# A nanobody against a Bacillaceae UDP-glucose 6-dehydrogenase

Target sequence: MKVTVAGAGYVGLVTSACLAELGHEVTCIDIQKEKIDMLQCGRSPIYEPGLEPLLEKNLHNKQLNFTMNPYDAYSKAELIFIAVGIPEQHDGSADLKYIHVVAHTIAHYIEQDVIVCTKSTVPVGTNELIQQIIDSRKPPNLQAEVVANPGFLREGTAIIDFFHEDRIVIGTSDPKMAAFMEHFYQPLQIPIFKTDIRSAEIIKYASNAFLETKINFINEIASICENAGANIEEVANALGLDRRIGPHVLNSNKMKTNSHYEKTYSY

Starting nanobody: QVQLVESGGGLVQAGGSLRLSCAASGFTESIILMAWYRQAPGKEREWVAAILADGDPTKYADSVKGRFTISRDNAKNTVYLQMNSLKPEDTAVYYCYVLSRGMYWGQGTQVTVSA

The two are predicted to dock like this:
């Protein structure tokens, strides 16, 4: 399948490399010339275990290509992933500027029916906004359906996570789009959770917020253990044995007396 | 032609150990990721462990963490699963998985853990 990934950041590069390894014809587009030049030589601008060899392999075999040219990226695309950054503004709200630019560009350059998937963590209603932007500017004879498909990849294990996630979340109100995305992801044999767009947007936000709350909680307990002379690793391990709590979040990478746990959440 | 040859399955008592291996041959491109899956009767196939080409990182399902160890020998294109402290719940057909320009599956090897 001809797949385009918008954004050559962490999520975009991992997604591009992994989809190319599955045998899709992948084009990754970014506006930063230096980044695209580096990627076209097979060099990764970021470090992730397994990423650079995967990029080199798929670039050499022409399964993956990098471009700044939106016509090359979007005109023949059958599926587009939006993986651009969504920075926080000064008032704590999301800066949707890059989303707006990408949506306008997609609408301008598509020449066939396309499915547009968002990988980024977005505020509720953002996928509907993307749909409105595209519909108002695309050729009227083309269909461009927006589907929420948030990612849950973690830094350090992102390649493995792509192929061995707990579940894939698909948010759409159209059963044909849900069936299409189910078929697209079928080779991974990962459970697919199908829901509506707004629920999919909230699932990603809620998952990140809950994991952050667990980290903050265990850091508070670590401080209590340090002051009381107790062993935080033993406390965390025993706490994780309670099946209502679970083991995997409470015992992250590092527990040191003078250190907080490092944040291990996905992009 | 691509071949995945699995070995090491069998019958073992609870608390025992087995070592599975899967030799991969016929790949024209580098193998990026190797993994093990399992399927118990009446259940869906589930992921067990995965390892990247350089042996790092590794990742394990929660149900096997601390008991199973995945490793690979790149010179032989072979992945191993050392299974210790086996439980009756580990009874399943174990499948080798290889990622190299697509996904490839072995035929499976039966592991049976008796009480």
């Amino acid at each position: 399948m001809k797949v385009t990934v918008a954004g050559a950041g962490y999520v975009g590069l991992v997604t591009s490399a992994c989809l190319a390894e599955l045998g899709h014809e992948v084009t990754c587009i970014d506006i930063q010339k230096e980044k695209i030049d580096m990627l076209q030589c097979g060099r990764s601008p970021i470090y992730e275990p397994g990423l650079e060899p995967l990029l080199e392999k798929n670039l050499h075999n022409k399964q993956l290509n990098f471009t700044m040219n939106p016509y090359d990226a979007y005109s023949k695309a059958e599926l587009i992933f939006i993986a651009v950054g969504i920075p926080e503004q000064h008032d704590g709200s999301a800066d949707l500027k890059y989303i707006h630019v990408v949506a306008h560009t997609i609408a301008h350059y598509i020449e066939q029916d396309v499915i547009v998937c968002t990988k980024s963590t977005v505020p509720v209603g953002t996928n509907e906004l993307i749909q409105q932007i595209i519909d108002s500017r695309k050729p009227p004879n083309l269909q461009a359906e927006v589907v929420a498909n948030p990612g849950f990849l973690r830094e350090g294990t992102a390649i493995i996570d792509f192929f061995h996630e707990d579940r894939i979340v698909i948010g759409t109100s159209d059963p044909k789009m849900a069936a299409f995305m189910e078929h697209f992801y079928q080779p991974l044999q990962i459970p697919i959770f199908k829901t509506d767009i707004r629920s999919a947007e909230i699932i990603k936000y809620a998952s990140n917020a809950f994991l952050e709350t667990k980290i903050n909680f265990i850091n508070e307990i670590a401080s209590i253990c340090e002051n009381a002379g107790a062993n935080i690793e033993e406390v965390a391990n025993a706490l994780g044995l309670d099946r209502r709590i679970g083991p995997h979040v409470l015992n992250s990478n590092k527990m040191k007396t003078n250190s907080h746990y490092e944040k291990t959440y996905s992009y | 032609q691509v071949q995945l040859v699995e070995s090491g399955g069998g019958l073992v008592q609870a608390g025992g150990s087995l070592r599975l291996s899967c030799a991969a041959s016929g790949f024209t491109e580098s193998i990026i990721l190797m993994a093990w899956y399992r399927q118990a009767p009446g259940k869906e196939r589930e992921w067990v462990a995965a390892i990247l080409a350089d042996g790092d990182p590794t990742k394990y399902a929660d149900s096997v963490k601390g008991r199973f160890t995945i490793s690979r020998d790149n010179a032989k294109n072979t992945v191993y699963l050392q299974m210790n402290s086996l439980k009756p719940e580990d009874t399943a057909v174990y499948y080798c998985y290889v990622l190299s320009r697509g996904m490839y599956w072995g035929q499976g090897t039966q592991v049976t853990v008796s009480a």

The site on the dehydrogenase combined helical stretches (Glu21–Leu22, Pro53–Asn61, Ile159–Phe163, Pro187–Leu188) with loop residues including Pro49, Thr157 and His164. Numbering runs sequentially along each chain, without an antibody scheme. All structures and binding effects came from computer modelling, and none was measured. Each round's swaps were made in the best nanobody so far, the incumbent, and judged against it.

## Round 1: p.Ser100Ala

The CDR3 swap p.Ser100Ala was predicted to bind worse. Ser100 had only grazed the target's Glu21 and Lys57, yet the alanine variant could not be placed reliably. Such light contacts did not explain the loss, and the serine stayed.

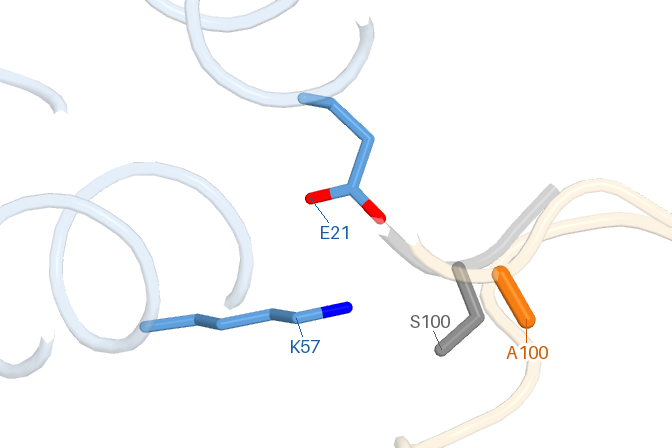
The p.Ser100Ala swap beside Glu21 and Lys57, with the old side chain gray, the new one orange and target residues blue. Only one of the repeated predictions is pictured each time, with dashes for its possible hydrogen bonds; the text counts only contacts that most of the models share.

## Round 2: p.Leu99Asn

With p.Leu99Asn, also in CDR3, predicted binding was far worse. Leu99 had rested against the target's Glu21 and Phe163, whereas the variant had no dependable binding mode. A polar amide was probably a poor substitute for a hydrocarbon next to that aromatic ring.

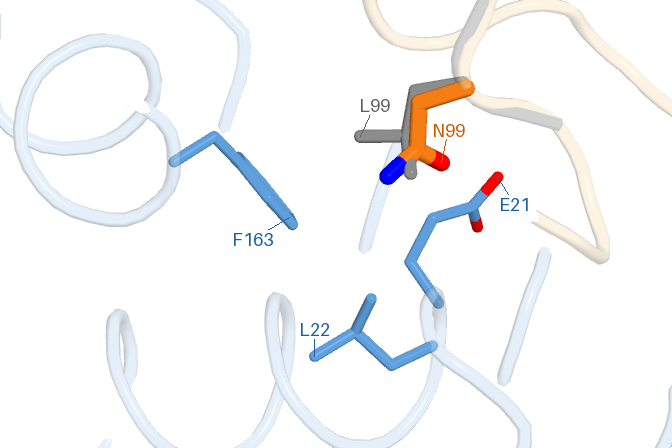
The p.Leu99Asn swap, overlaid on the earlier pose, with target Glu21, Leu22 and Phe163.

## Round 3: p.Pro57Val and p.Met103Gln

Together, p.Pro57Val in CDR2 and p.Met103Gln in CDR3 were predicted to be advantageous. Valine kept proline's contacts with the target's Pro49 and Thr157 but let go of Ile160. Methionine had lain against target Leu22, Pro187 and Leu188; glutamine retained Leu22 and hydrogen-bonded to the Pro187 backbone. Elsewhere, binder Leu33 reached Phe163, and binder Ile32 left the target's Lys57. The new hydrogen bond may have helped, though neither swap was tested alone. Both entered the incumbent.

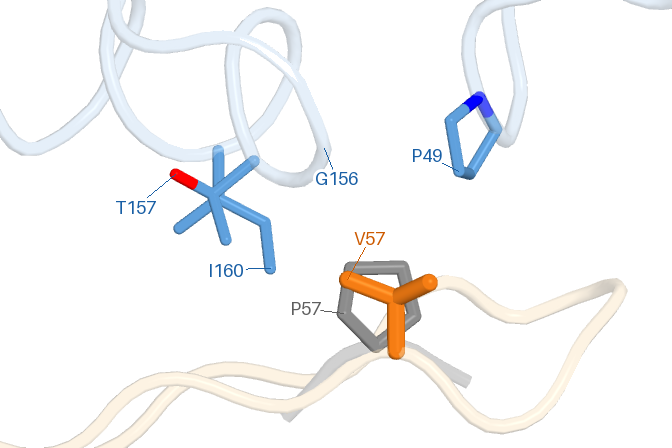
The p.Pro57Val swap with target Pro49, Thr157 and Ile160.

## Round 4: p.Leu33Val, p.Val57Pro and p.Thr58Lys

Combining p.Leu33Val, p.Val57Pro and p.Thr58Lys was predicted to be damaging. In CDR1, Leu33 had packed against the target's Ile160, Phe163 and His164, but valine merely brushed Ile159 and His164. In CDR2, the restored proline kept valine's partners, while Lys58 lost threonine's faint touch on Ile160. Shortening residue 33 was a plausible but unproven cause, and the set was dropped.

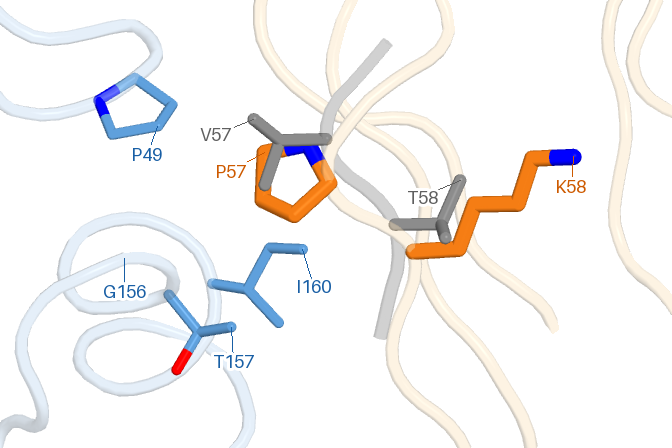
The p.Val57Pro and p.Thr58Lys swaps near target Pro49, Thr157 and Ile160.

## Round 5: p.Ser30Gln, p.Leu52Val and p.Gly102Asn

The variant carrying p.Ser30Gln, p.Leu52Val and p.Gly102Asn, one in each CDR, was predicted to bind much worse. It had no trustworthy pose. Previously, the backbones of Ser30 and Gly102 had hydrogen-bonded to the target's Lys57 and Glu21, respectively, and Leu52 had covered Pro49, Ile159 and Ile160. Valine may have fallen short of that hydrophobic patch, or replacing glycine may have strained CDR3. None was kept.

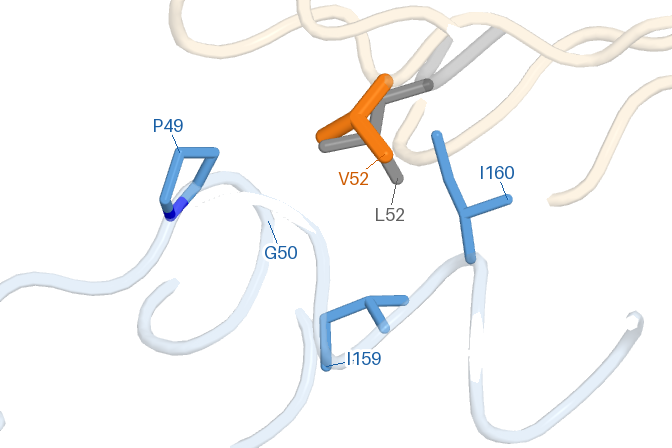
The p.Leu52Val swap with target Pro49, Ile159 and Ile160.

## Round 6: p.Glu29Asp, p.Ser100Val and p.Arg101Gly

The swaps p.Glu29Asp, p.Ser100Val and p.Arg101Gly were predicted to be tolerated, leaving the incumbent in place. In CDR1, aspartate still leaned on the target's Lys57 but lacked glutamate's salt bridge to it and hydrogen bond to Asn61. Val100 touched as lightly as serine had. Gly101 gave up arginine's contacts with target Ala20, Asn58 and Gln63, retaining the backbone hydrogen bond to Glu21. Either the lost contacts were worth little, or opposing effects cancelled.

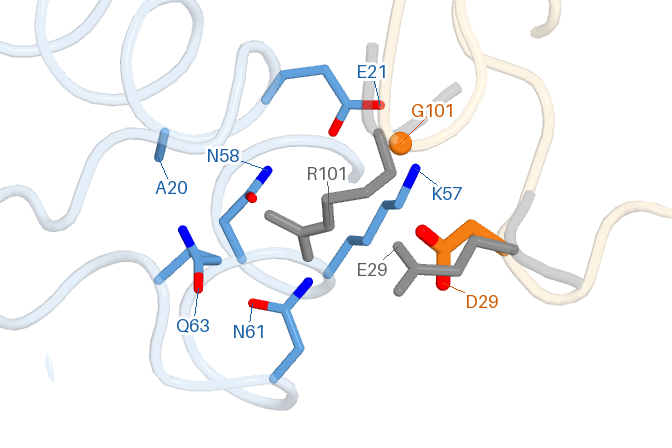
The p.Arg101Gly and p.Glu29Asp swaps with target Glu21, Lys57, Asn58, Asn61 and Gln63.

## Round 7: p.Glu29Arg, p.Ser100Thr and p.Arg101Asn

At the same positions, p.Glu29Arg, p.Ser100Thr and p.Arg101Asn were predicted to be severely damaging. The nanobody shifted, leaving Arg29 without a stable partner and Thr100 and Asn101 skimming the target's Leu22. The backbone hydrogen bonds from binder residues 30 and 101 disappeared, and new contacts elsewhere did not compensate. Repulsion between Arg29 and the target's Lys57 may have contributed. All were discarded.

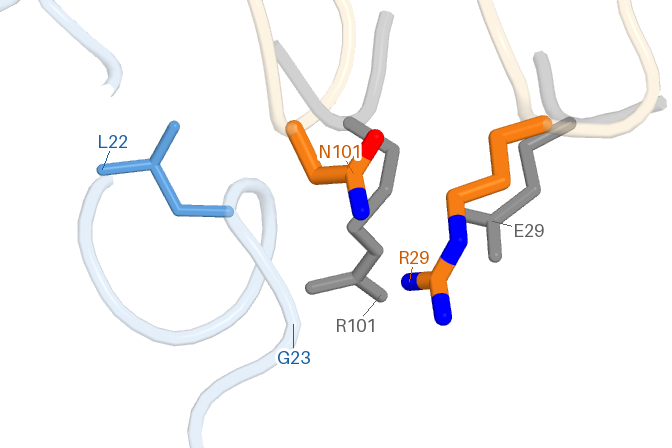
The p.Arg101Asn and p.Glu29Arg swaps, with the earlier binder overlaid on the new pose, and target Leu22 and Gly23.

## Round 8: p.Ile32Asn

On its own, p.Ile32Asn in CDR1 was predicted to bind better. Isoleucine had packed against the target's Glu21 and Leu54; asparagine kept Leu54 and added a hydrogen bond to Lys57. An amide apparently suited this boundary between hydrophobic and charged surface, even though binder Arg101 lost its bond to Ala20. This became the incumbent.

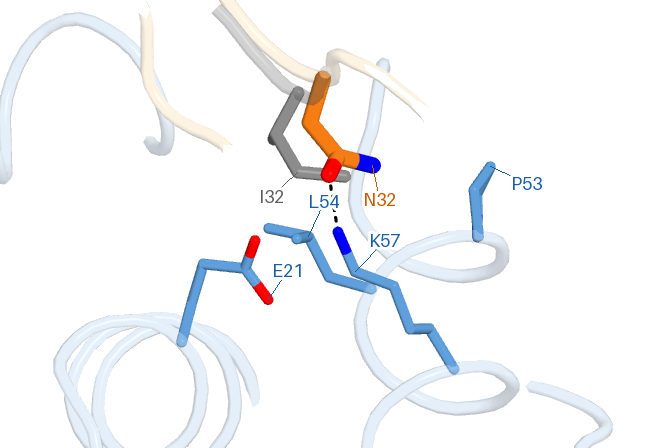
The p.Ile32Asn swap with target Glu21, Leu54 and Lys57.

## Round 9: p.Tyr97His

Predicted binding was much worse after p.Tyr97His, at the base of CDR3. Tyrosine had packed against the target's His164, which the smaller ring no longer held. Binder Trp47 and Lys59 gained hydrogen bonds to His164, while binder Ser100 replaced Asn32 in bonding to target Lys57. The tyrosine's packing seemed to be worth more than these additions, and it stayed.

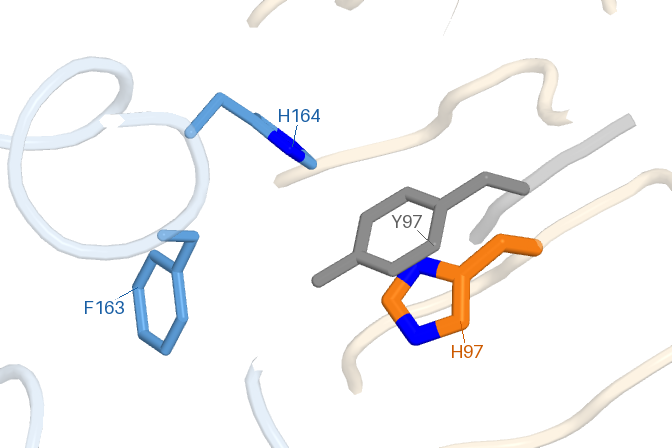
The p.Tyr97His swap with target Phe163 and His164.

## Round 10: p.Leu33Lys, p.Lys59Arg and p.Gly102Asn

Introducing p.Leu33Lys, p.Lys59Arg and p.Gly102Asn was predicted to be highly damaging. No convincing complex emerged. Leu33 had contacted the target's Phe163, an awkward neighbourhood for a charge. In CDR2, Lys59 had lain on target Ile160 and formed a salt bridge with Asp161, close to the like-charged Arg154. Gly102, the backbone partner of Glu21, was again replaced. Blame could not be apportioned, and the incumbent stood.

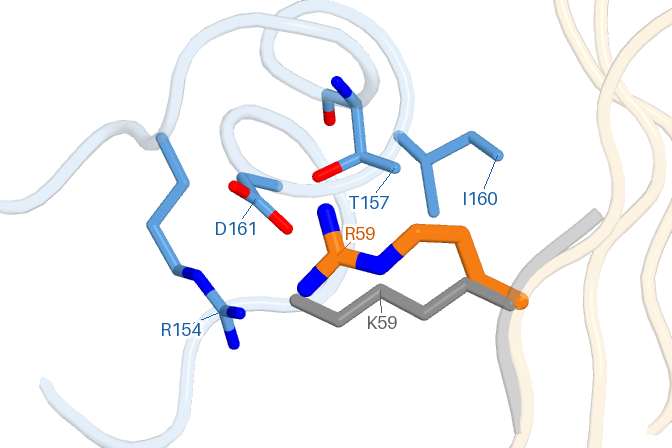
The p.Lys59Arg swap, overlaid on the earlier pose, with target Arg154, Ile160 and Asp161.

## Round 11: p.Ala50Thr

In CDR2, p.Ala50Thr was predicted to bind worse. Threonine kept alanine's packing against the target's Ile160 and His164 and added a hydrogen bond to the latter. However, binder Asn32, Leu52 and Arg101 lost interactions with target Lys57, Pro49 and Glu21, respectively. The extra bulk may have nudged the surfaces apart, and alanine was retained.

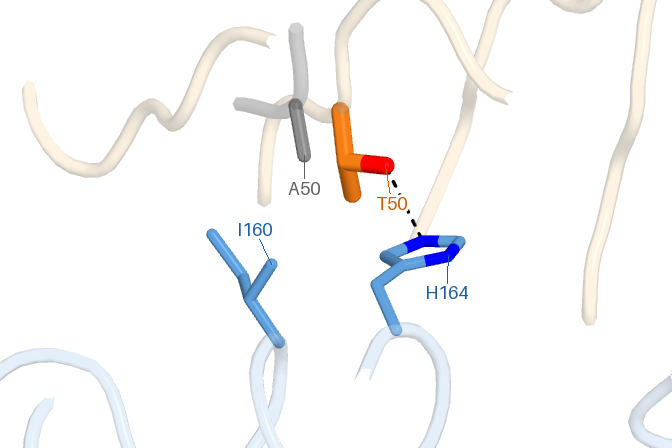
The p.Ala50Thr swap with target Ile160 and His164.

## Round 12: p.Leu33Ile, p.Leu52Lys and p.Lys59Pro

The combination of p.Leu33Ile, p.Leu52Lys and p.Lys59Pro was predicted to bind far worse. Its placement was too uncertain to read contacts from. In the old pose, Lys52 would have brought charge to the target's Pro49, Ile159 and Ile160, Pro59 could not have paired with Asp161, and Ile33 would have altered the fit against Phe163. Any of these could have mattered; none went forward.

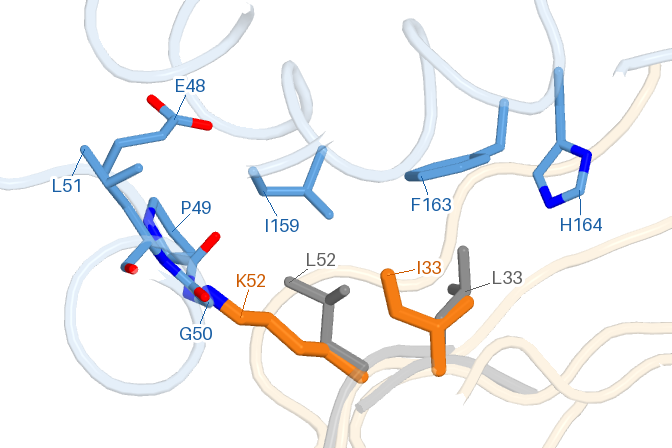
The p.Leu52Lys and p.Leu33Ile swaps, overlaid on the earlier pose, with target Pro49, Ile159, Phe163 and His164.

## Round 13: p.Glu29Asp

Made alone, p.Glu29Asp was predicted to be advantageous. As in round 6, aspartate rested on the target's Lys57 without glutamate's salt bridge or hydrogen bond to Asn61. The contacts therefore did not account for the gain. Asp29 joined the incumbent.

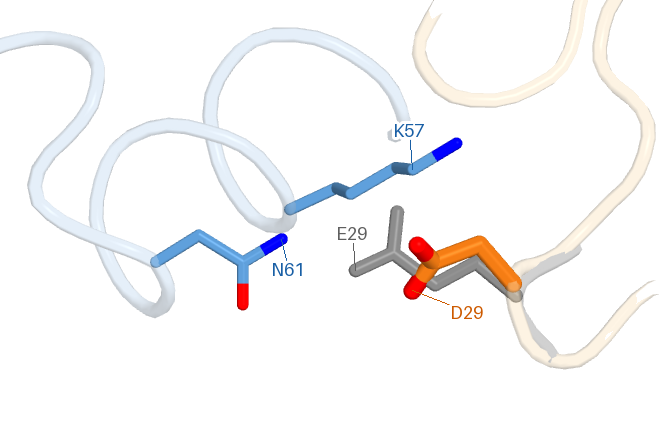
The p.Glu29Asp swap with target Lys57 and Asn61.

## Round 14: p.Ala53Leu, p.Gly55Ser and p.Arg101Gly

With p.Ala53Leu and p.Gly55Ser in CDR2 and p.Arg101Gly in CDR3, the nanobody was predicted to bind better. Residue 53 had no lasting target contact before or after, and Ser55 newly grazed the target's Tyr47 and Pro49. Gly101 shed arginine's packing on target Asn61 but preserved the backbone bond to Glu21. Binder Leu33 traded Phe163 for Ile160 and His164, and Leu52 reached Gly50. The gain may have come from this resettling and could not be assigned to one swap. All were kept.

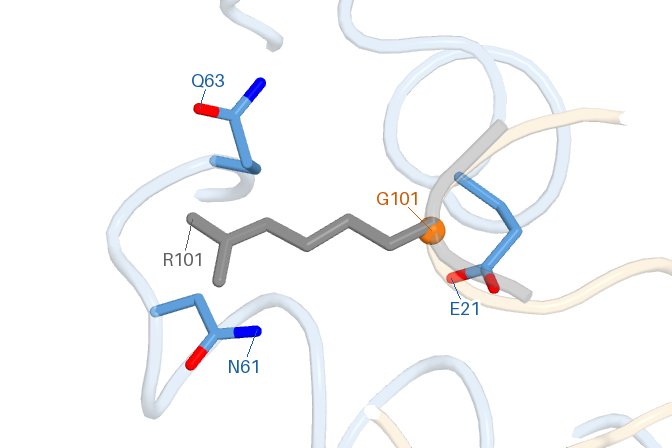
The p.Arg101Gly swap with target Glu21, Asn61 and Gln63.

## The resulting design

The best design carried p.Glu29Asp, p.Ile32Asn, p.Ala53Leu, p.Gly55Ser, p.Pro57Val, p.Arg101Gly and p.Met103Gln. It was predicted to bind far better than the starting nanobody, with a confidently modelled interface.

Its sequence: QVQLVESGGGLVQAGGSLRLSCAASGFTDSINLMAWYRQAPGKEREWVAAILLDSDVTKYADSVKGRFTISRDNAKNTVYLQMNSLKPEDTAVYYCYVLSGGQYWGQGTQVTVSA

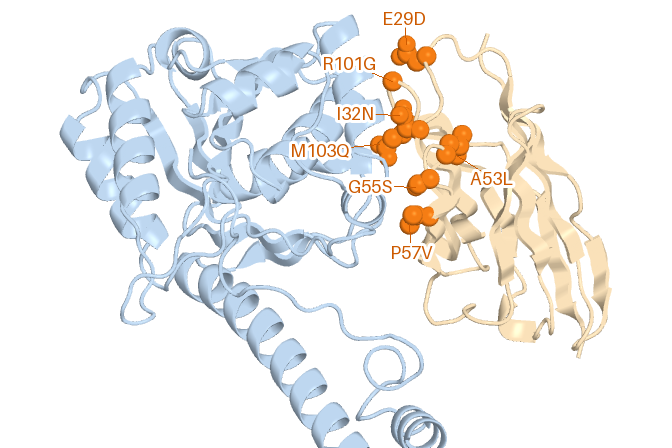
The whole complex, with the target pale blue, the nanobody pale orange and side chains differing from the start as orange spheres.

## What this target wants

The predictions favored hydrophobic and aromatic cover over the target's Pro49 and Ile159–His164. Single swaps supported Leu99 against Phe163, Tyr97 against His164 and a small Ala50 against Ile160. Leu33, Leu52, Gly102 and Lys59, the partner of target Asp161, also looked worth keeping, although they were only changed in combinations.

Around that core, the models preferred Asn32 and Asp29 beside the target's Lys57, serine over alanine at binder position 100, and Gln103, paired with Val57, reaching the target's Pro187 backbone. The hydrogen bonds from residues 101 and 102 to target Glu21 used the binder's backbone, so position 101 needed no long side chain.

The predictions argued against shrinking or polarizing Leu99 and Tyr97 and against enlarging Ala50. More tentatively, they disfavored charge at binder positions 33 and 52 and a positive residue at 29. An added hydrogen bond did not improve predicted binding when packing was lost with it.